Side-chain changes in a minibinder against phosphoglycolate phosphatase

The site considered here on phosphoglycolate phosphatase poses a problem of mixed chemistry. A loop rich in proline and histidine lies beside a helix bearing arginines and a glutamine, so a binder must cover small nonpolar patches while satisfying the polar and charged groups around them. All structures and binding outcomes described here come from computational prediction, and none has been measured.

Target sequence: MPLYAPRAVLFDLDGTLADTAPDLAAAMNRVRAARGLAPTPYDILRPVASAGARGLIGASFGLKPEDEGFNALRTDFLNSYEAHIAVESRLFDGIEQLLAHFQRQGVAWGVVTNKAARFTDKLVPLIGLQHAACVVSGDTTPHSKPHPAPLLEAARRMGVAPEQCWYVGDDLRDVQAGRAAGMATVAAAWGYCGHHEPSTWGADALAETPLGVLELLA

Starting minibinder, 88 residues: MYKPLKYKGYTLNLFEQEDFSVFVVITQGDNMAYIFITEDGLELGKMQGFSKEKQEELKKFAKELEEELKDVEKEELFEEAIEFIESL

Computed backbone of the complex, before any changes:
């Protein structure tokens, strides 16, 4: 189903632009190894990679943020990840071509992620995203997705009305944030998606591959 | 953490953030509103597309939710919100 022609396209990072789950899972398993524990299988960690430390610690250790020991694990995980941030992380197949297409058409593109600037500042240039018109991290505005603030901030920085933007993401939070911001929403079904079916999120469109996003242009 | 709920024909998608704040996305067809809950109170955000009558219904719901949660510890906000909504 085609969408209106955008003036700007904003993207989530983890599970949308970049396959970062291998490095996130490796970071969690280094924390486990330091404690003499067997690794958590990748198939358990990958679906929750976009949920960050909360999701990975929950899947790996069975702990919630209010449980004793959670904060120490979070600190260790974040330090472990930062130390090895872009070993396996790559853009998903088709992303480079998709972004080049938007650039050739004069459509600005940017990144809006719940990932903290501590990590996005290092990761973005290392995986070839340095030409983004803006990068809004999880701590750039007072509230993260599904709150619309980070998307509204990105639109403001790019000088584009939210109604002229698309937001592309692989999590229900992305679709909810995009709707709240007044943007057209595209579910990135190629991503991590958690344990959810992307077709149920109420996005304006769904793409099965990064290049499938181009098929949404009217 | 995420929990979908139903209330009077609305769909409520509840999200617990890492700082324990709770975001409630309220939808009905193309209509949308949100509620943002912290230890300091509750914000009813922009109500997009809802009739004046439904806007008043959502304001009343937000007020009832705020009263229910006013003395709740931040770590309990998500689960207490779920329990309250499910009791309706």
């Amino acid at each position: 189903m085609p969408l209106y022609a955008p003036r700007a396209v904003l993207f989530d990072l983890d599970g949308t632009l970049a396959d970062t789950a291998p490095d996130l899972a490796a970071a969690m398993n280094r924390v486990r190894a330091a404690r003499g524990l067997a690794p958590t299988p990748y198939d358990i960690l990958r679906p929750v990679a976009s949920a960050g430390a909360r999701g990975l610690i929950g899947a790996s250790f069975g702990l919630k943020p209010e449980d004793e020991g959670f904060n120490a694990l979070r600190t260790d995980f974040l330090n472990s990840y930062e130390a090895h941030i872009a070993v396996e992380s790559r853009l998903f197949d088709g992303i480079e071509q998709l972004l080049a297409h938007f650039q050739r058409q004069g459509v600005a593109w940017g990144v809006v992620t719940n990932k903290a600037a501590r990590f996005t500042d290092k990761l973005v240039p290392l995986i070839g995203l340095q030409h983004a018109a803006c990068v809004v991290s999880g701590d750039t505005t007072p509230h993260s997705k599904p709150h619309p603030a980070p998307l509204l901030e990105a639109a403001r920085r790019m000088g584009v009305a939210p109604e002229q933007c698309w937001y592309v993401g692989d999590d229900l939070r992305d679709v909810q944030a995009g709707r709240a911001a007044g943007m057209a929403t595209v579910a990135a079904a190629w991503g991590y998606c958690g344990h959810h079916e992307p077709s149920t999120w109420g996005a304006d469109a769904l793409a099965e591959t990064p290049l499938g996003v181009l098929e949404l242009l009217a | 953490m995420y929990k979908p709920l139903k209330y009077k024909g609305y769909t409520l998608n509840l999200f617990e953030q890492e700082d324990f704040s709770v975001f409630v996305v309220i939808t009905q067809g193309d209509n949308m509103a949100y509620i943002f809950i912290t230890e300091d109170g509750l914000e009813l955000g922009k109500m997009q597309g809802f009739s004046k009558e439904k806007q008043e219904e959502l304001k009343k719901f937000a007020k009832e939710l705020e009263e229910e949660l006013k003395d709740v510890e931040k770590e309990e906000l998500f689960e207490e919100a779920i329990e309250f909504i499910e009791s309706l």

In the starting model, the binder meets the target mainly through its β-strands. Binder residues F15, F23, Y34 and F36 lie along the target loop and adjoining residues from H143 to P148, while V25 and M32 rest on the target helix that carries Q176, R179 and A180. Each trial changes the parent, meaning the best design so far, and is judged against it.

Trial 1. N13E places a carboxylate on the binder's second strand, where the asparagine only grazes target L172 and Q176. The modelled interface deteriorates, and the starting design remains the parent. The variant has no reliably predicted binding mode, so there are no new contacts to examine. One possibility is that, in this parent, the charge approaches the target without reaching a partner that compensates for lost water.

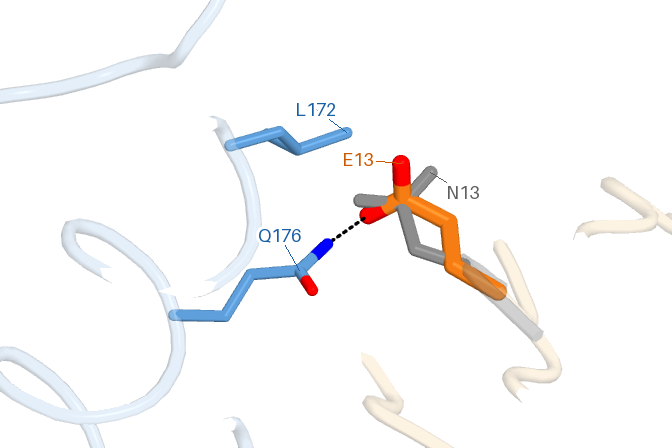
N13E near target L172 and Q176, with the old side chain in gray, the new one in orange and target residues in blue. In every panel, a dashed line is a polar contact in that particular model; the text follows the consensus of the predictions, so the two can differ.

Trial 2. F61L exchanges an aromatic ring for a smaller aliphatic group in the binder's first helix, at a position with no persistent target contact. The modelled interface is essentially unchanged, and the parent is kept. Leucine also stays clear of the target, which probably explains the neutral result. A backbone hydrogen bond from binder Q17 to target R54 disappears without evident cost.

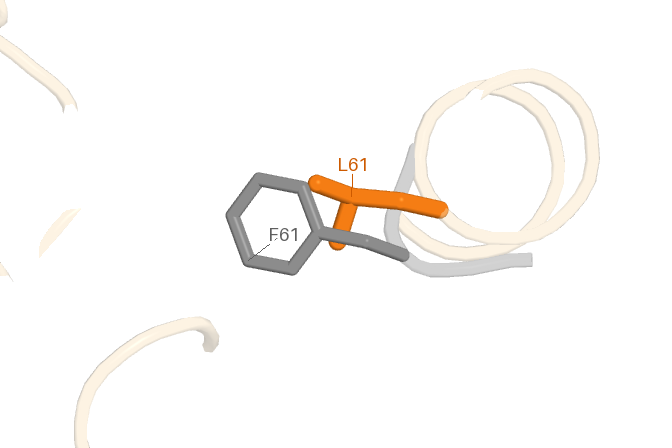
F61L, with no target residue close enough to be drawn.

Trial 3. F36D replaces a phenylalanine on the fourth strand, which rests against target H143, with a short acidic side chain. The modelled interface improves, and this variant becomes the parent. D36 forms a hydrogen bond with target H147, and the binder shifts on the surface. Binder Q17 now lies against H143 and hydrogen-bonds to the S144 backbone, while the backbone of binder D30 bonds to target R179. Binder Y2 leaves target L172 and H196, and binder F15 also leaves L172. A carboxylate is a good acceptor for a histidine NH, but the gain may owe as much to the repositioning as to that bond.

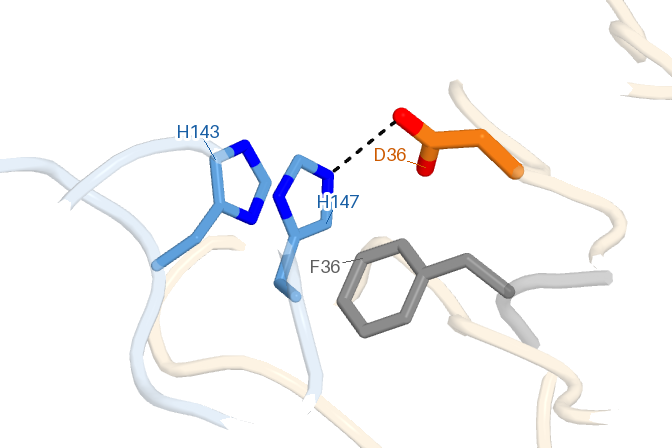
F36D with target H143 and H147.

Trial 4. F15L alters a second-strand residue whose ring lies against target P146 and R173. The modelled interface deteriorates sharply, and the change is discarded. No dependable pose is predicted for the variant. An aromatic face can pack closely on a proline ring and alongside an arginine, and the smaller, branched leucine probably cannot supply the same broad, flat surface.

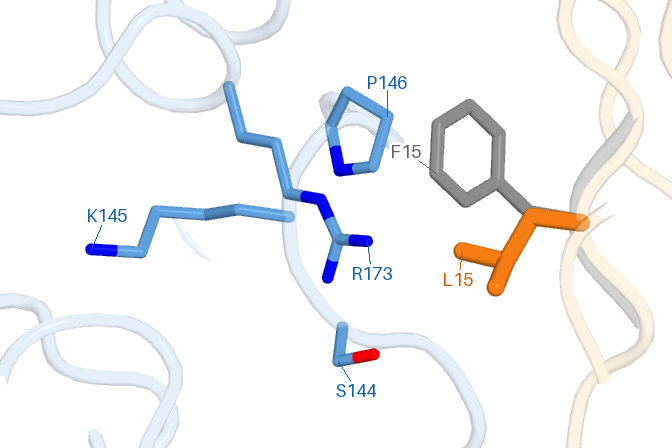
F15L laid onto the parent's pose, with target S144, K145, P146 and R173.

Trial 5. M32V shortens a fourth-strand side chain that lies across target Q176, R179 and A180. A large deterioration of the modelled interface follows, so methionine stays. The variant's position on the target is uncertain. Methionine is long and flexible enough to follow the surface of a helix, including the nonpolar stems of glutamine and arginine. Valine suits a β-strand well but is probably too short to cover this patch.

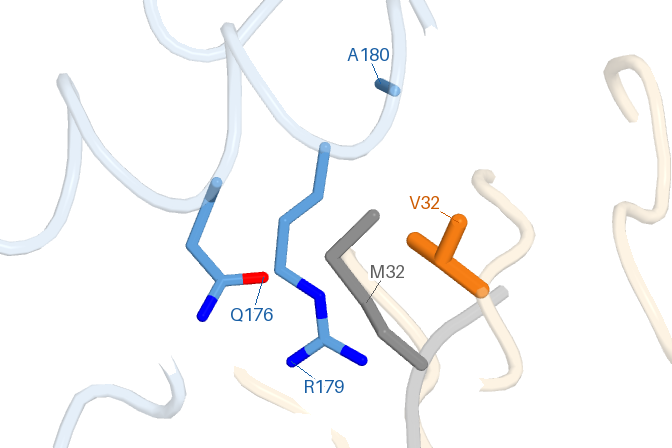
M32V with target Q176, R179 and A180.

Trial 6. F23Y adds a hydroxyl to a third-strand ring that sits against target P146, H147 and P148. Here the modelled interface deteriorates, and the parent stands. The prediction does not settle on a bound arrangement. Because the ring itself is preserved, the likely cause is the hydroxyl, which may crowd the proline-rich loop or be buried without a hydrogen-bonding partner.

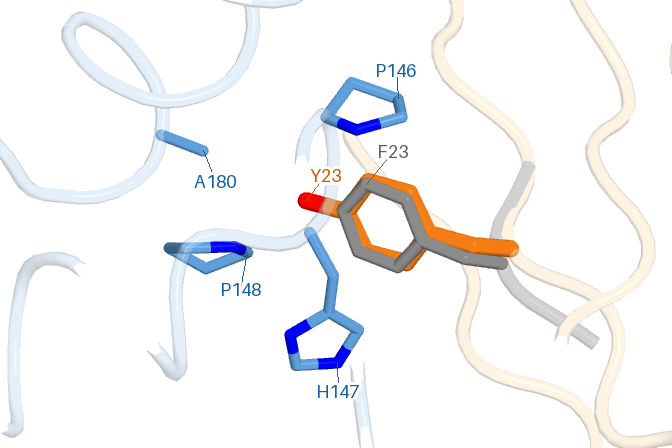
F23Y with target P146, H147, P148 and A180.

Trial 7. Y34W enlarges a fourth-strand aromatic residue that contacts target A180. The modelled interface deteriorates with tryptophan, and tyrosine is retained. No trustworthy pose emerges. The small alanine lets a ring come close to the target helix, and the wider indole may not fit at that distance, although loss of the tyrosine hydroxyl could also contribute.

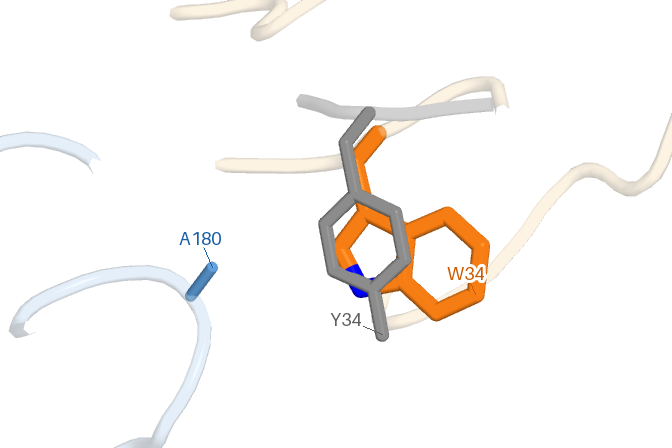
Y34W with target A180.

Trial 8. Q48W puts a bulky aromatic group in a binder loop, where glutamine hydrogen-bonds to both the backbone and the side chain of target R179. The modelled interface deteriorates markedly, and the change is dropped. The variant cannot be placed on the target with confidence. Tryptophan both removes the amide and adds a large rigid ring next to the target helix, and this trial alone cannot separate the two effects.

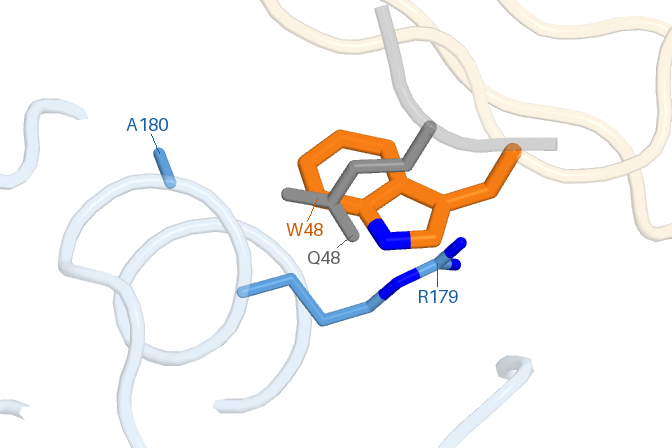
Q48W with target R179 and A180.

Trial 9. E18A trims a glutamate in the loop after the second strand, which in the current parent only brushes target P142. The modelled interface improves, and the variant, carrying F36D+E18A, becomes the parent. A18 packs against P142, and the two residues form a backbone-to-backbone hydrogen bond. Removing a long charged side chain plausibly lets the loops approach each other, with a methyl group better suited than a carboxylate to the proline surface.

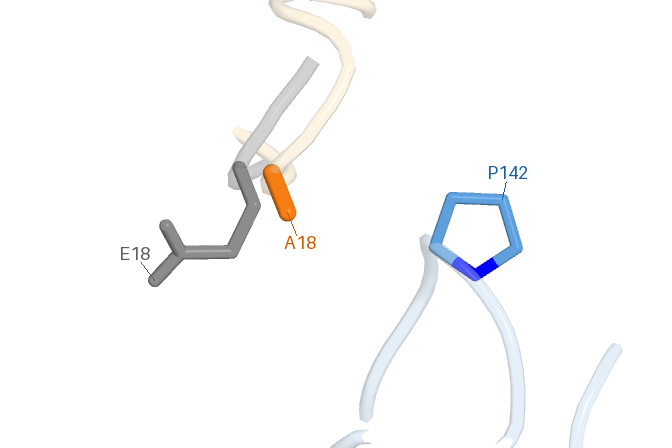
E18A with target P142.

Trial 10. Q17D substitutes a shorter, charged residue for a second-strand glutamine that packs against target H143 and H147 and hydrogen-bonds to the S144 backbone. The result is a severe deterioration of the modelled interface, and glutamine is kept. No reliable binding mode is found. Aspartate has less reach and lacks the amide NH₂, so it probably cannot reproduce the glutamine's fit to the target backbone.

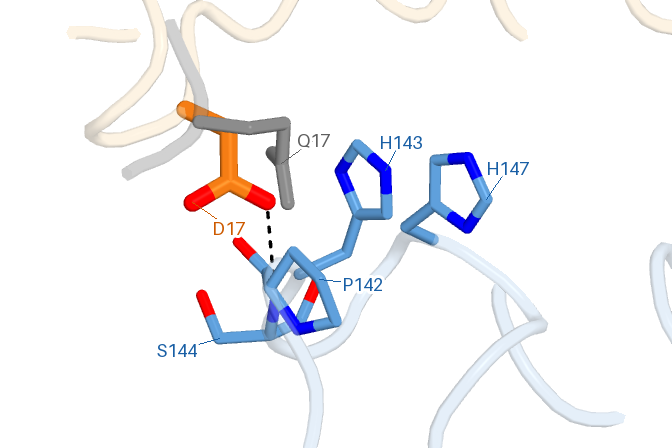
Q17D with target P142, H143, S144 and H147.

Trial 11. V25I adds a carbon to a third-strand residue that touches target P146 and Q176. The modelled interface deteriorates steeply, leaving the parent in place. The bound pose becomes uncertain. Both residues are nonpolar and β-branched, which points to size as the cause. Valine appears to fill the space where the target's loop and helix meet, and anything longer may hold the binder's sheet away.

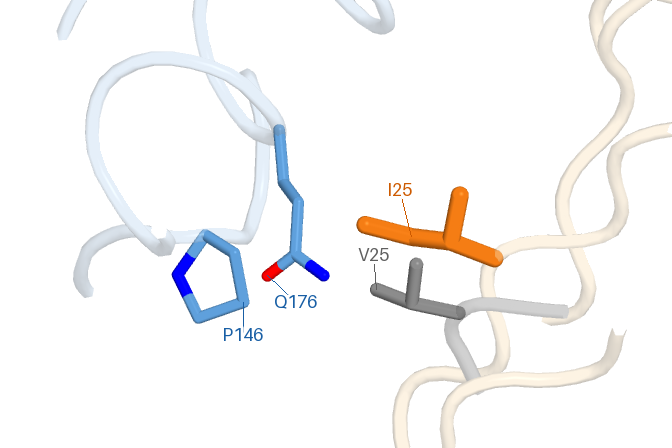
V25I with target P146 and Q176.

Trial 12. N13E is tested again, now in the parent carrying F36D+E18A, where the second-strand asparagine has no lasting target contact. The modelled interface improves greatly, and the variant becomes the parent. E13 forms a salt bridge with target R173 and a hydrogen bond with Q176, pairings that suit a long acidic side chain. The same change was unfavorable in trial 1, so its value depends on the rest of the binder. The shift in pose after F36D may have brought R173 within reach, but the contributions of F36D and E18A to this reversal are not separated.

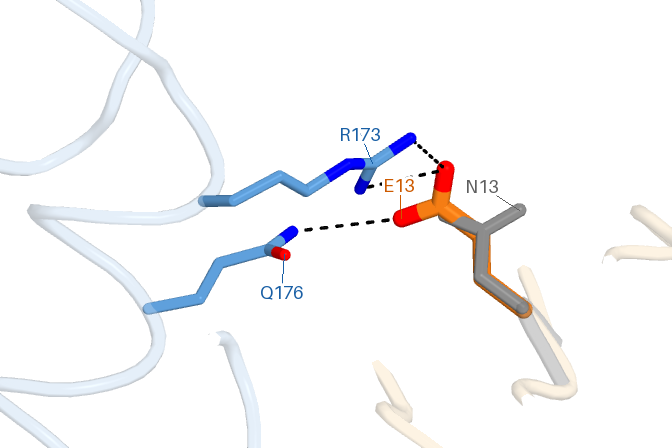
N13E with target R173 and Q176.

Trial 13. F15H puts a smaller, more polar ring at the second-strand position where phenylalanine still lies against target P146 and R173. The modelled interface deteriorates, and phenylalanine stays. H15 touches the same target residues, and binder Y2 gains a contact with target R54, so the contacts alone do not explain the loss. Together with F15L, the result suggests that this position needs a ring that is both broad and nonpolar. Histidine offers the flatness and leucine the nonpolar character, but neither offers both.

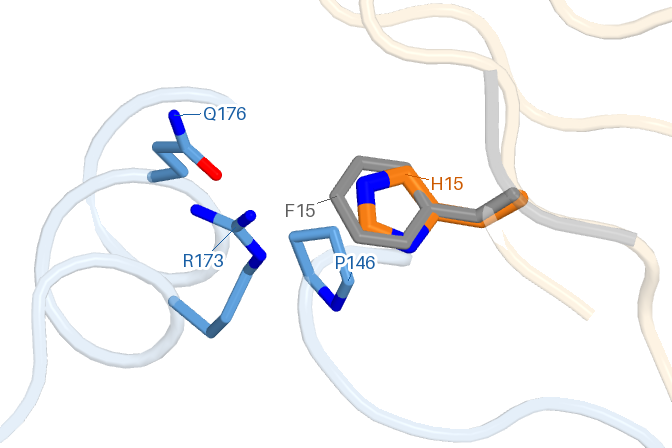
F15H with target P146, R173 and Q176.

Trial 14. Q17E keeps the length of the second-strand glutamine, which contacts target H143 and bonds to the S144 backbone, while converting its amide to a carboxylate. The modelled interface deteriorates heavily, and the parent is retained. E17 hydrogen-bonds to the S144 side chain and, through its own backbone, to target R54. Elsewhere, binder Q48 loses its hydrogen bonds to target R179. Since both aspartate and glutamate fare badly, length alone is an unlikely explanation. The position probably needs a neutral amide that can donate a hydrogen bond.

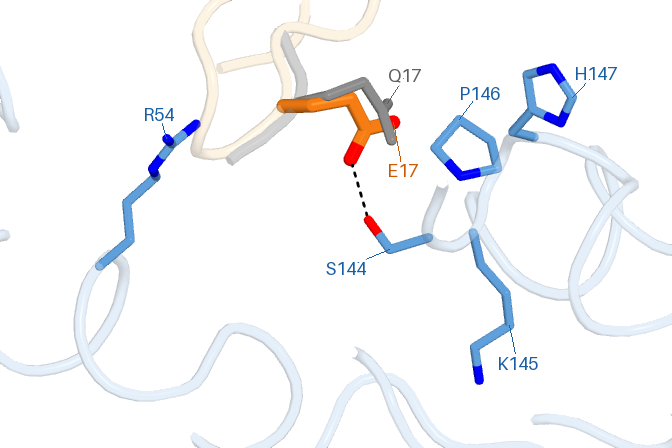
Q17E, with the parent laid onto the variant's pose, beside target R54, S144, K145, P146 and H147.

Trial 15. D19L introduces a nonpolar side chain in the loop between the second and third strands, where aspartate makes only glancing contact with target P142 and H143. A large deterioration of the modelled interface results, and the change is not kept. The variant has no well-defined pose, and such light contacts do not account for the loss. Aspartate often stabilizes tight turns, so it may help shape the binder loop next to Q17 and A18.

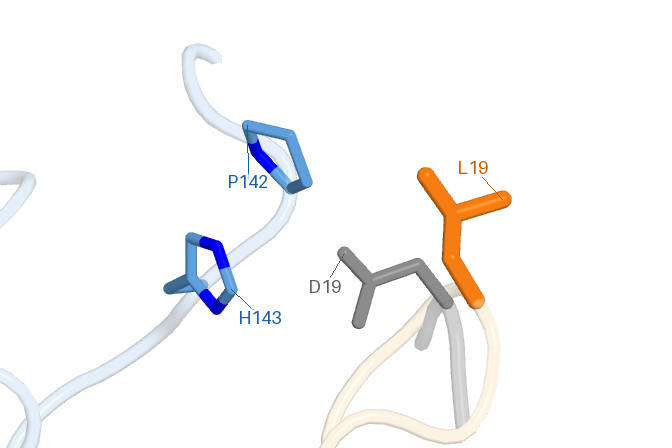
D19L laid onto the parent's pose, with target P142 and H143.

Trial 16. Q48S shortens the loop glutamine that packs against target R179 and hydrogen-bonds to its backbone and side chain. The modelled interface holds about steady, and the parent is kept. S48 makes no persistent target contact, while binder K46 comes to rest against target A180. The glutamine's bonds thus appear dispensable in this parent, perhaps partly offset by the new contact. This makes bulk the more likely cause of the loss with Q48W, although that trial used an earlier parent.

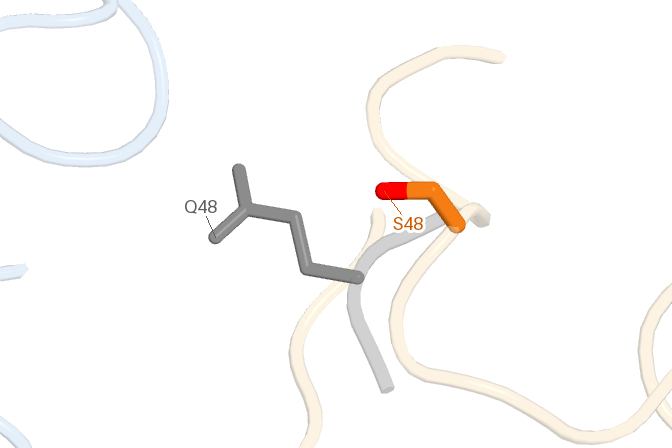
Q48S, with the parent laid onto the variant's pose and no target residue close enough to be drawn.

The best design overall is the parent established in trial 12, which carries N13E+E18A+F36D. Its modelled interface is greatly improved over that of the starting design and is predicted with confidence.

Final sequence: MYKPLKYKGYTLELFEQADFSVFVVITQGDNMAYIDITEDGLELGKMQGFSKEKQEELKKFAKELEEELKDVEKEELFEEAIEFIESL

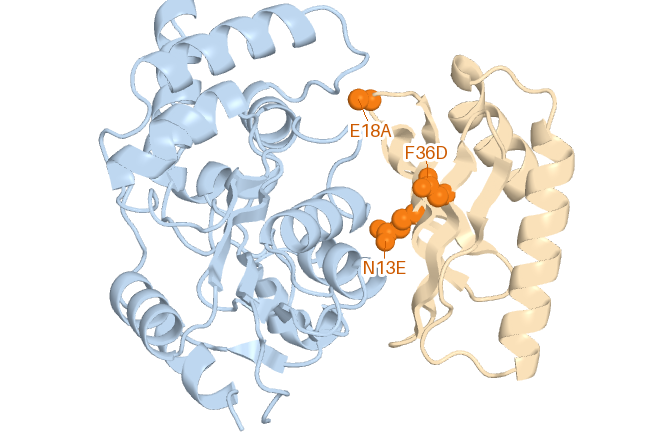
The whole final complex, with the target in pale blue, the binder in pale orange and the side chains that differ from the start as orange spheres.

For this target, the predictions favor a β-sheet with a closely fitted, largely nonpolar center. Binder F15 covers target P146 and R173, F23 covers P146 to P148, and V25 sits between P146 and Q176. Binder M32 extends across the target helix at Q176, R179 and A180, with Y34 also on A180. Even conservative replacements are disfavored here: leucine or histidine at 15, tyrosine at 23, isoleucine at 25, valine at 32 and tryptophan at 34.

Around that center, the predictions favor polar groups matched to specific partners. These are aspartate at binder position 36 for target H147, neutral glutamine at 17 for the S144 backbone, and glutamate at 13 for R173 and Q176, the last only in a binder already carrying the changes at 18 and 36. In the loop facing target P142, alanine is preferred to glutamate at 18 and aspartate to leucine at 19. Target R179 is held by the backbone of binder D30 and by Q48, which can shrink to serine at little predicted cost. The features to avoid are an acidic residue at 17, a bulky ring at 48 and altered size or polarity in the packed center.